User: The target is a DUF7126 family protein from Natronomonas sp.

Target sequence: FERFCNVVGVTPDNVTEALEERGADVAHADGTANRPALEEAGIVDADLLVVTDAGLATAITVANDLNPDLRVVIYAHDSVPEAFKGQAGHIIDPELLGSETLAEELV

Starting nanobody, numbered sequentially along the chain: QVQLQESGGGLVQPGGSLRLSCAASGDIFIIVSAGWYRQAPGHQRELVAVKGLLFREDYTESVKGRFTISRDNARKMVYLQMNSLKPEDTAVYYCNARIILPGDYGGPPDNYWGQGTQVTVSS

Backbone model:
Amino acid sequence: FERFCNVVGVTPDNVTEALEERGADVAHADGTANRPALEEAGIVDADLLVVTDAGLATAITVANDLNPDLRVVIYAHDSVPEAFKGQAGHIIDPELLGSETLAEELV
Amino acid sequence: QVQLQESGGGLVQPGGSLRLSCAASGDIFIIVSAGWYRQAPGHQRELVAVKGLLFREDYTESVKGRFTISRDNARKMVYLQMNSLKPEDTAVYYCNARIILPGDYGGPPDNYWGQGTQVTVSS
Repeated sequence: FERFCNVVGVTPDNVTEALEERGADVAHADGTANRPALEEAGIVDADLLVVTDAGLATAITVANDLNPDLRVVIYAHDSVPEAFKGQAGHIIDPELLGSETLAEELV
Repeated sequence: QVQLQESGGGLVQPGGSLRLSCAASGDIFIIVSAGWYRQAPGHQRELVAVKGLLFREDYTESVKGRFTISRDNARKMVYLQMNSLKPEDTAVYYCNARIILPGDYGGPPDNYWGQGTQVTVSS
């Protein structure tokens, strides 16, 4: 539990496998990644939030309210609205950095 | 074409300080992680410190609290501040960087090594 990386993902994809291969425990927020979905995925106790759909970047605001110590990465192709760029710790383009390399740097 | 060049090594008394620098040159897309390894005679090269692109910053146990790694990404520099040096820290220190070159986007990084700089802690 102490060194275990608890990750909540918004939108399941191949980054999940890369994180799990490195020992992370990954849960996913369903649907629109609203407050109940984030709570059910375990965001309150999570170390990291990965958002893979820029259209769901509003989940970051809710997640930060529920867990102020949360580390946030956006891993998405699409532009992120300017209002959310300051709330994410890092914004990574999957075309430039692959999911396996990303997982190495997160876990 | 990519080259790593260390500097800042030397002879220092126990309790002293040194600052190692590593300059990365060449056509680099991104330095994914960079760090310092050291090798004493008769020993295998060991990790000293590594700093990643995102959140990662790790130290070998024997240097925690005494050594600090930092990066200047704009200048492509990596530093190791070494305080409270001990004779056991005597080694050749090597800069390592995991680098993605332009045109290799999305692929895995490759390892690059410097030539090493000698640190000697002795009375």

Model: All structures and outcomes here are computed rather than measured, with each effect resting on a score for the predicted interface.

User: What do the nanobody mutations Ser33→Pro, Leu54→Glu and Phe55→Arg do?

Model: They are predicted to impair binding severely. In CDR2, Leu54 originally rests against target His90, Ile92 and Leu106, and Phe55 against target Arg71, Val73, His90 and Leu106. Charges probably suit this largely nonpolar patch poorly, and the variant has no reliable placement.

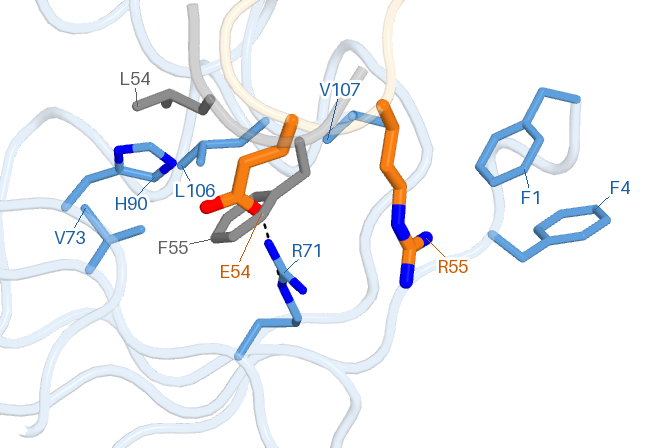
Leu54→Glu and Phe55→Arg near target Val73, His90 and Leu106, with old side chains gray, new ones orange and target residues blue. Dashes in these pictures mark polar contacts in a single prediction; only those that persist from model to model count as bonds in the text.

User: What about Gly52→Trp with Gly106→Asp?

Model: This variant comes out behind the starting design. Trp52 adds packing against target Glu104 and Glu105, but binder Arg98 loses its salt bridge to the latter. In CDR3, Asp106 gives up glycine's backbone hydrogen bond with target Leu96.

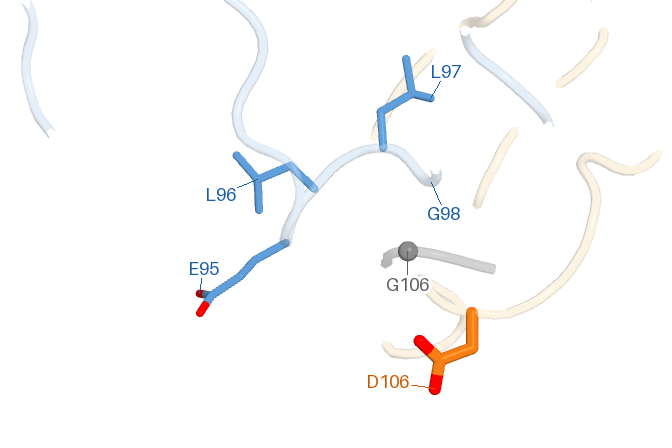
Gly106→Asp beside target Glu95 through Gly98.

User: And Ser33→Arg with Leu53→Ile?

Model: The pair is predicted to improve binding and becomes the current lead. Ser33 in CDR1 only grazes target Glu105, whereas Arg33 forms salt bridges with target Glu104 and Glu105. Ile53 makes little contact, while binder Arg56 gains hydrogen bonds to the target backbone. Charge pairing is a likely explanation, though neither mutation is tested alone.

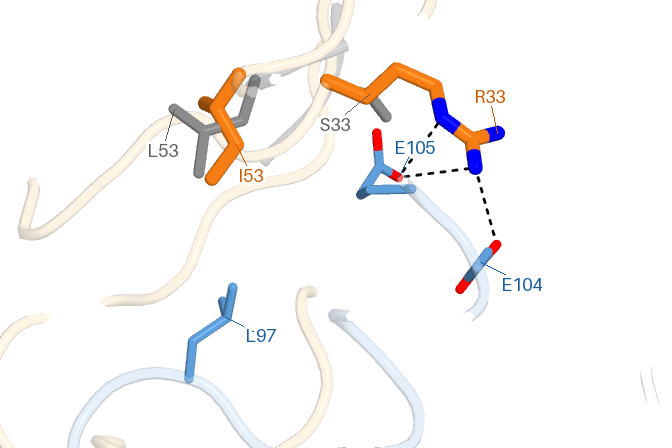
Ser33→Arg and Leu53→Ile with target Leu97, Glu104 and Glu105.

User: How do Leu54→Ala, Tyr105→Phe and Gly107→Ser fare on that lead?

Model: They come out far behind. Ala54 still reaches target His90 but loses leucine's packing against target Ile92, Glu105 and Leu106. The other two positions keep their contacts, so I suspect the shortened side chain, although binder Gly106 also loses its backbone bond.

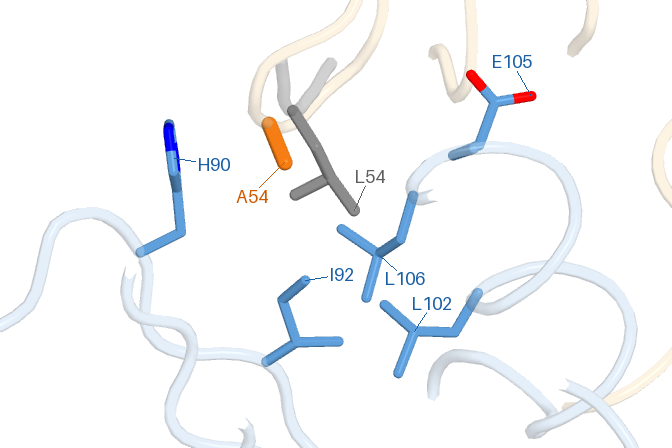
Leu54→Ala facing target His90, Ile92 and Leu106.

User: What happens with Gly52→Lys and Gly107→Arg?

Model: The variant is far inferior by the score. The glycines lightly touch target Glu105 and Thr101, respectively. Long side chains may fit poorly here despite the nearby acids, but there is no dependable modelled complex to check.

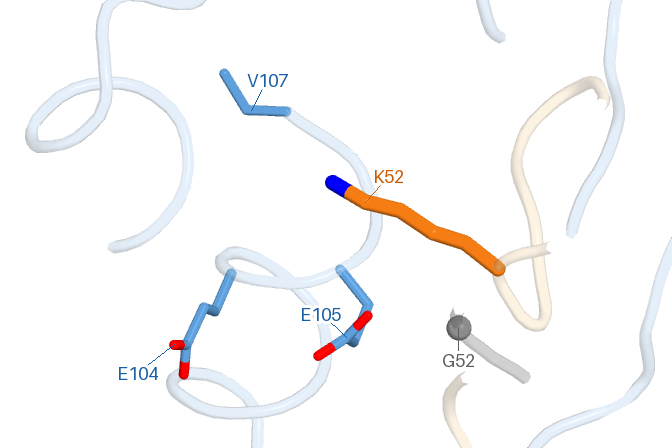
Gly52→Lys near target Glu104, Glu105 and Val107.

User: How about Ile30→Val, Asp58→Glu and Tyr105→Pro?

Model: This variant comes out ahead, and all three mutations carry forward. Val30 gains contact with target Leu96, while Pro105 gives up tyrosine's packing there, and position 58 stays off the interface. Two hydrogen bonds disappear elsewhere, so the contacts do not readily explain the gain.

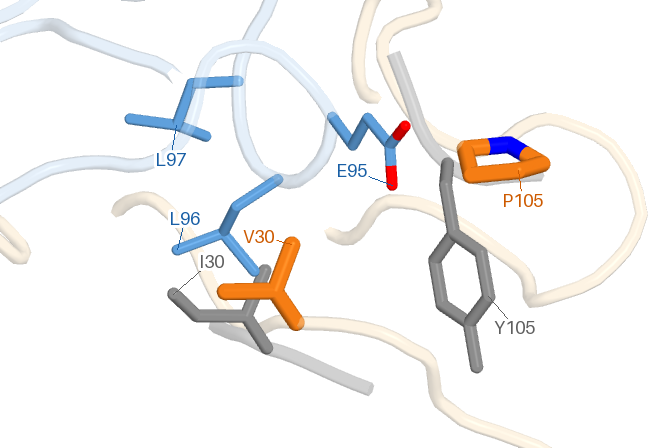
Tyr105→Pro and Ile30→Val around target Glu95, Leu96 and Leu97.

User: What follows from Leu54→Gly, Gly106→Ser and Pro109→Leu?

Model: Binding is predicted to be greatly impaired, and the nanobody's position becomes uncertain. Glycine removes the side chain covering target Ile92 and Leu106, a plausible cause, though replacing Pro109, which leans on target Thr101, could also matter.

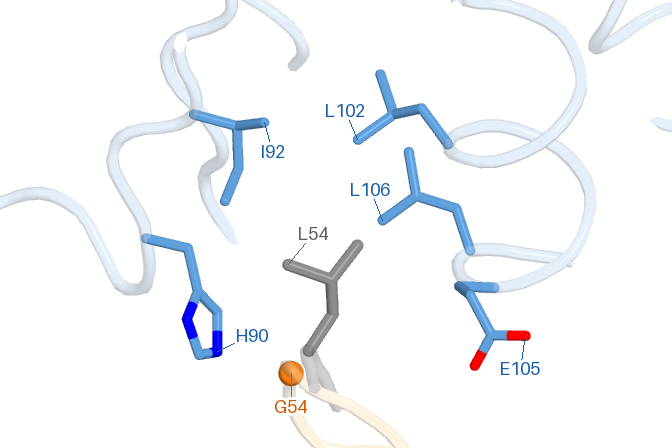
Leu54→Gly, overlaid on the earlier pose, near target His90, Ile92 and Leu106.

User: And Leu54→Gly alongside Ile53→Val and Arg56→Phe?

Model: This also falls far behind, without a trustworthy docked structure. Beyond the missing leucine, phenylalanine cannot reproduce the hydrogen bond from Arg56's side chain to the backbone of target Glu104.

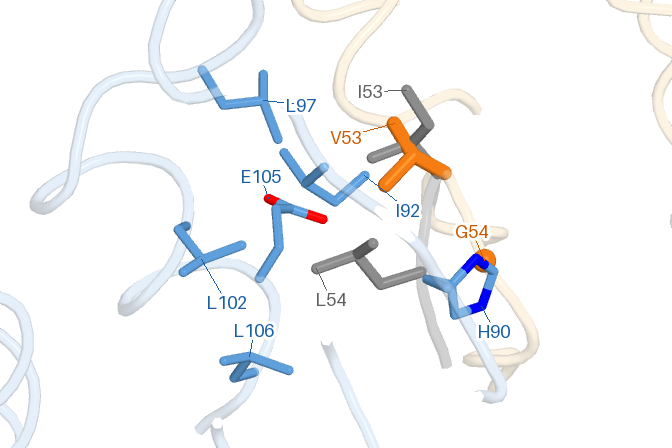
Leu54→Gly and Ile53→Val, overlaid on the earlier pose, with target His90, Ile92 and Leu97.

User: What do Val30→Phe and Pro105→Tyr give?

Model: They are inferior to the current lead by the score. Position 30 shifts its packing from target Leu96 to Leu97. Tyr105 regains target Leu96, and binder Gly106 recovers its backbone bond there, so restoring those contacts does not guarantee a gain.

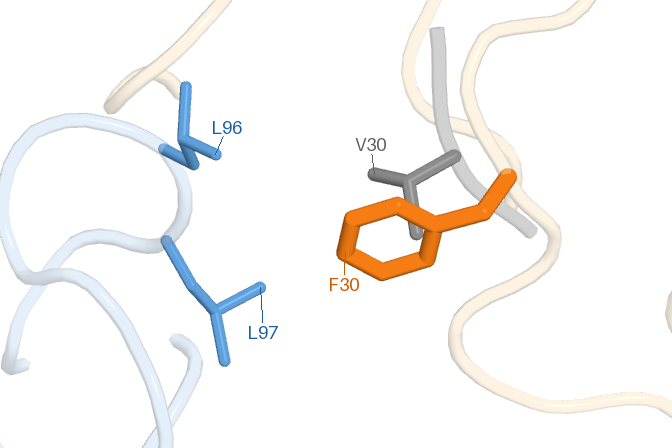
Val30→Phe beside target Leu96 and Leu97.

User: What about Val32→Tyr with Phe55→Thr?

Model: The prediction puts this far behind and finds no convincing arrangement. In the current lead, Phe55 nestles among target Leu48, Arg71, Val73, Gly89, His90 and Leu106, a space threonine is probably too small to fill. Tyrosine might also crowd target Thr101 and Glu105, where Val32 sits.

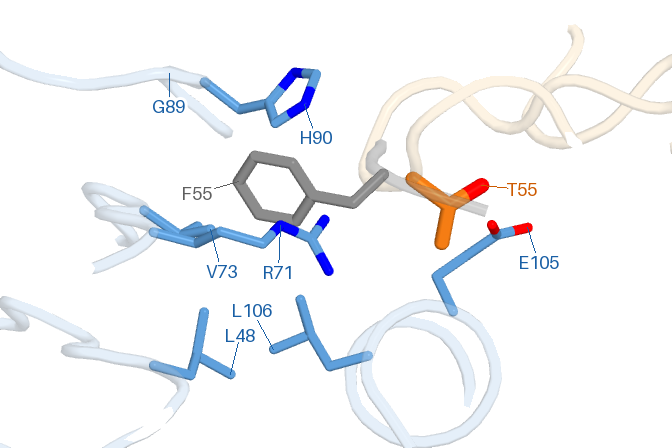
Phe55→Thr among target Leu48, Arg71, Val73 and Leu106.

User: And Arg33→His, Phe55→Glu and Arg56→Val?

Model: These are predicted to impair binding sharply, leaving the new contacts unresolved. They remove two arginines that engage the target's acidic helix and replace a well-packed ring with a negative charge. Any of these could contribute.

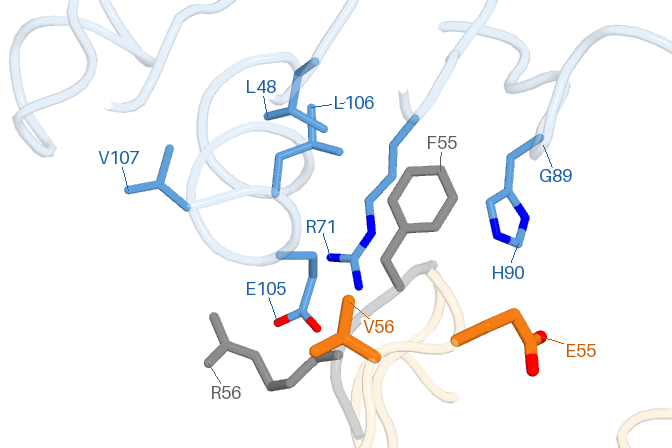
Phe55→Glu and Arg56→Val, overlaid on the earlier pose, near target Arg71, His90 and Leu106.

User: How does Phe29→Leu with Arg98→Tyr compare?

Model: It comes out about level, so the current lead stays. Leu29 keeps the contact with target Leu96, while Tyr98 loses the salt bridge to target Glu104. That bridge may be dispensable, or offset by new contacts such as binder Val32 against target Leu97.

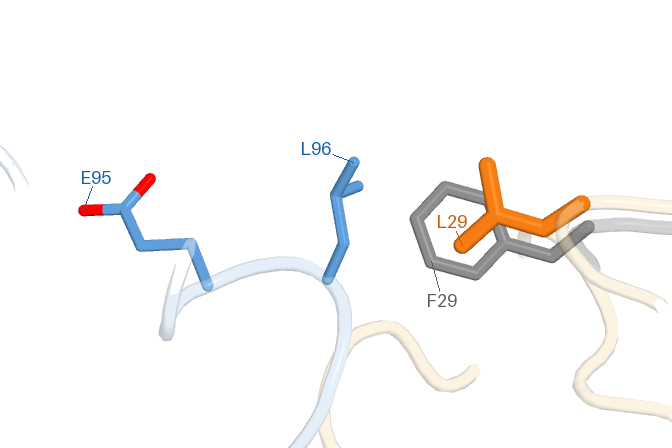
Phe29→Leu next to target Glu95 and Leu96.

User: What is the effect of Ile53→Met and Gly106→Arg?

Model: The variant is superior by the score and becomes the current lead. Both old residues only skim the target. Flexible Met53 settles against target Leu97, while Arg106 hydrogen-bonds to the backbone of target Pro94 and lies along Glu95 and Gly98. Both longer side chains seem to reach this target loop better, but their contributions cannot be separated.

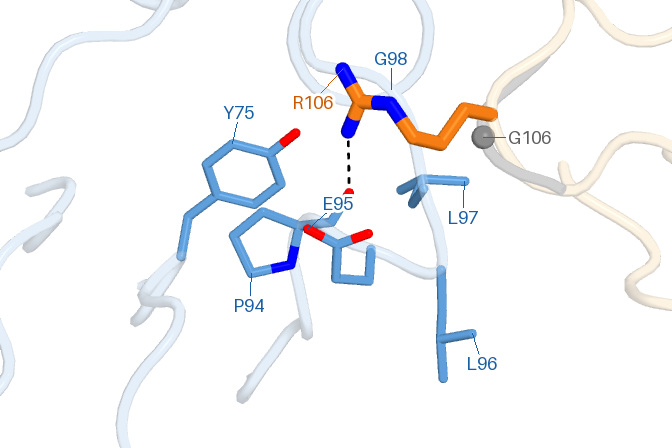
Gly106→Arg with target Pro94, Glu95 and Gly98.

User: What about Phe55→Leu, Arg106→Leu and Gly107→Tyr?

Model: They come out far behind, with no credible binding geometry. Leucine at 106 cannot form arginine's bond to target Pro94, and at 55 it lacks the broad aromatic ring. Hydrophobicity alone may be insufficient, although the added bulk at 107 clouds that reading.

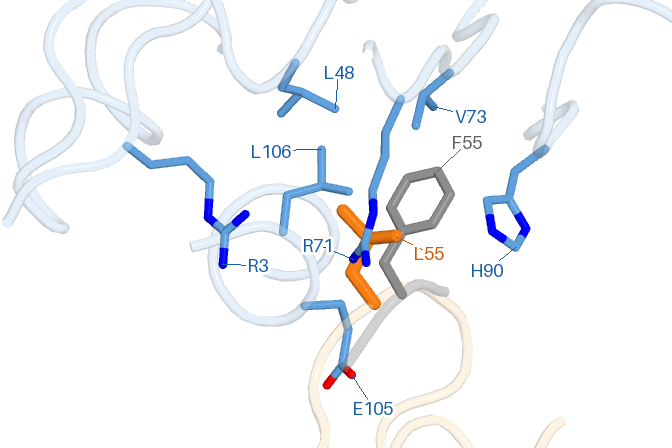
Phe55→Leu among target Leu48, Val73, His90 and Leu106.

User: And Arg56→Asn with Arg106→Val?

Model: By the score, this is much inferior. The hydrogen bond from position 56 moves from the backbone of target Glu104 to that of Glu105. Val106 touches target Glu95 and Leu96 but loses the Pro94 bond, and binder Phe55 packs less widely. Removing positive charges near acidic residues may add to the cost.

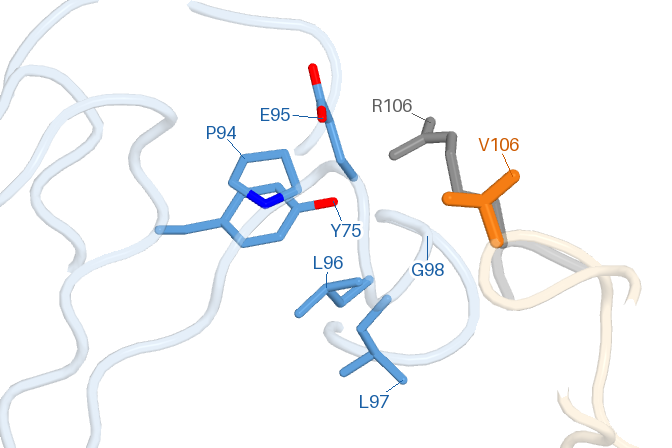
Arg106→Val beside target Pro94, Glu95 and Leu96.

User: How do Ala34→Pro, Pro105→Ser and Arg106→Pro fare?

Model: They are predicted to impair binding heavily. Ser105 keeps the current lead's contact with target Leu96, and Pro106 trades the bond to target Pro94 for a backbone bond with Gly98. Pro34 has no stable target contact but might distort CDR1, where Val32 loses its packing against target Thr101.

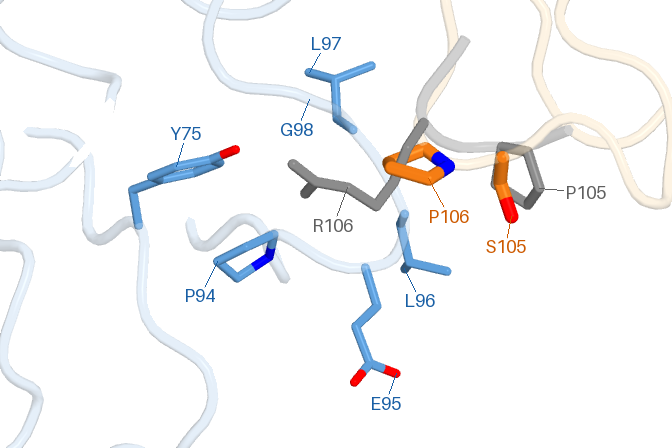
Arg106→Pro and Pro105→Ser along target Pro94 through Gly98.

User: What do Phe29→Asp and Arg106→Gly do?

Model: The pair comes out behind. Asp29 only brushes target Leu96, as might be expected when a charge replaces a nonpolar ring. Gly106 regains its backbone bond with that leucine but loses arginine's contacts.

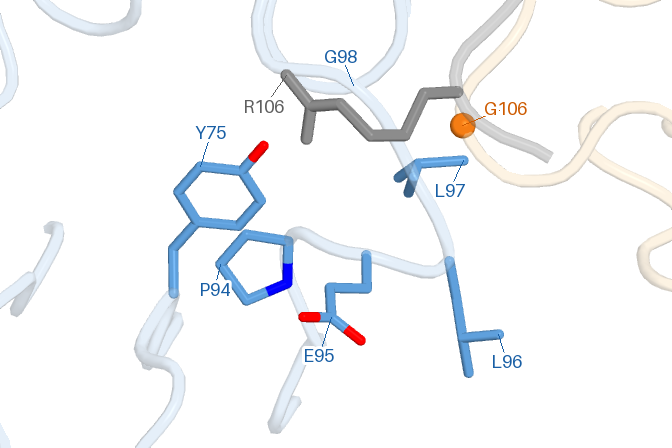
Arg106→Gly near target Pro94, Glu95 and Leu96.

User: Which design is best overall?

Model: The current lead, which comes out far ahead of the start with a confidently predicted interface. It carries Ile30→Val, Ser33→Arg, Leu53→Met, Asp58→Glu, Tyr105→Pro and Gly106→Arg.

Final sequence: QVQLQESGGGLVQPGGSLRLSCAASGDIFVIVRAGWYRQAPGHQRELVAVKGMLFREEYTESVKGRFTISRDNARKMVYLQMNSLKPEDTAVYYCNARIILPGDPRGPPDNYWGQGTQVTVSS

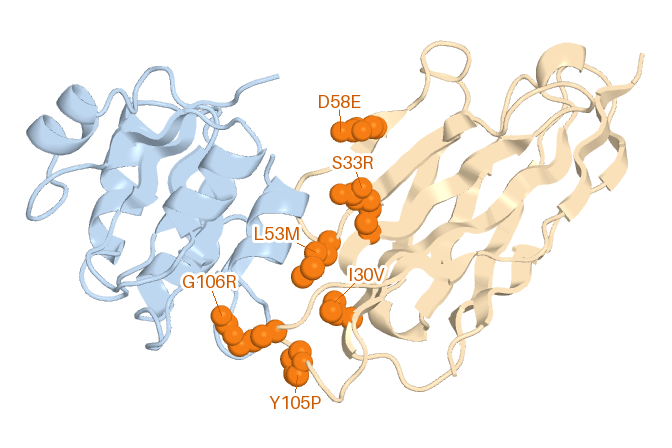
The final complex, with the target pale blue, the binder pale orange and side chains that differ from the start as orange spheres.

User: What does this target want from a binder?

Model: The predictions favor a hydrophobic CDR2 anchor, with leucine at 54 against target His90, Ile92 and Leu106, and phenylalanine at 55 reaching target Leu48, Arg71 and Val73. Beside it, they favor arginines at 33 and 56 to engage the helix bearing target Glu104 and Glu105. Along the target loop from Pro94 to Gly98, the best design offers nonpolar side chains at 29, 53 and 105, plus a long hydrogen bond donor, arginine, at 106.

Variants that shrink or charge positions 54 and 55, enlarge Gly52 or replace Arg106 all fall behind, so the predictions argue against those changes. Because the mutations always come in groups, each single-position preference remains an inference.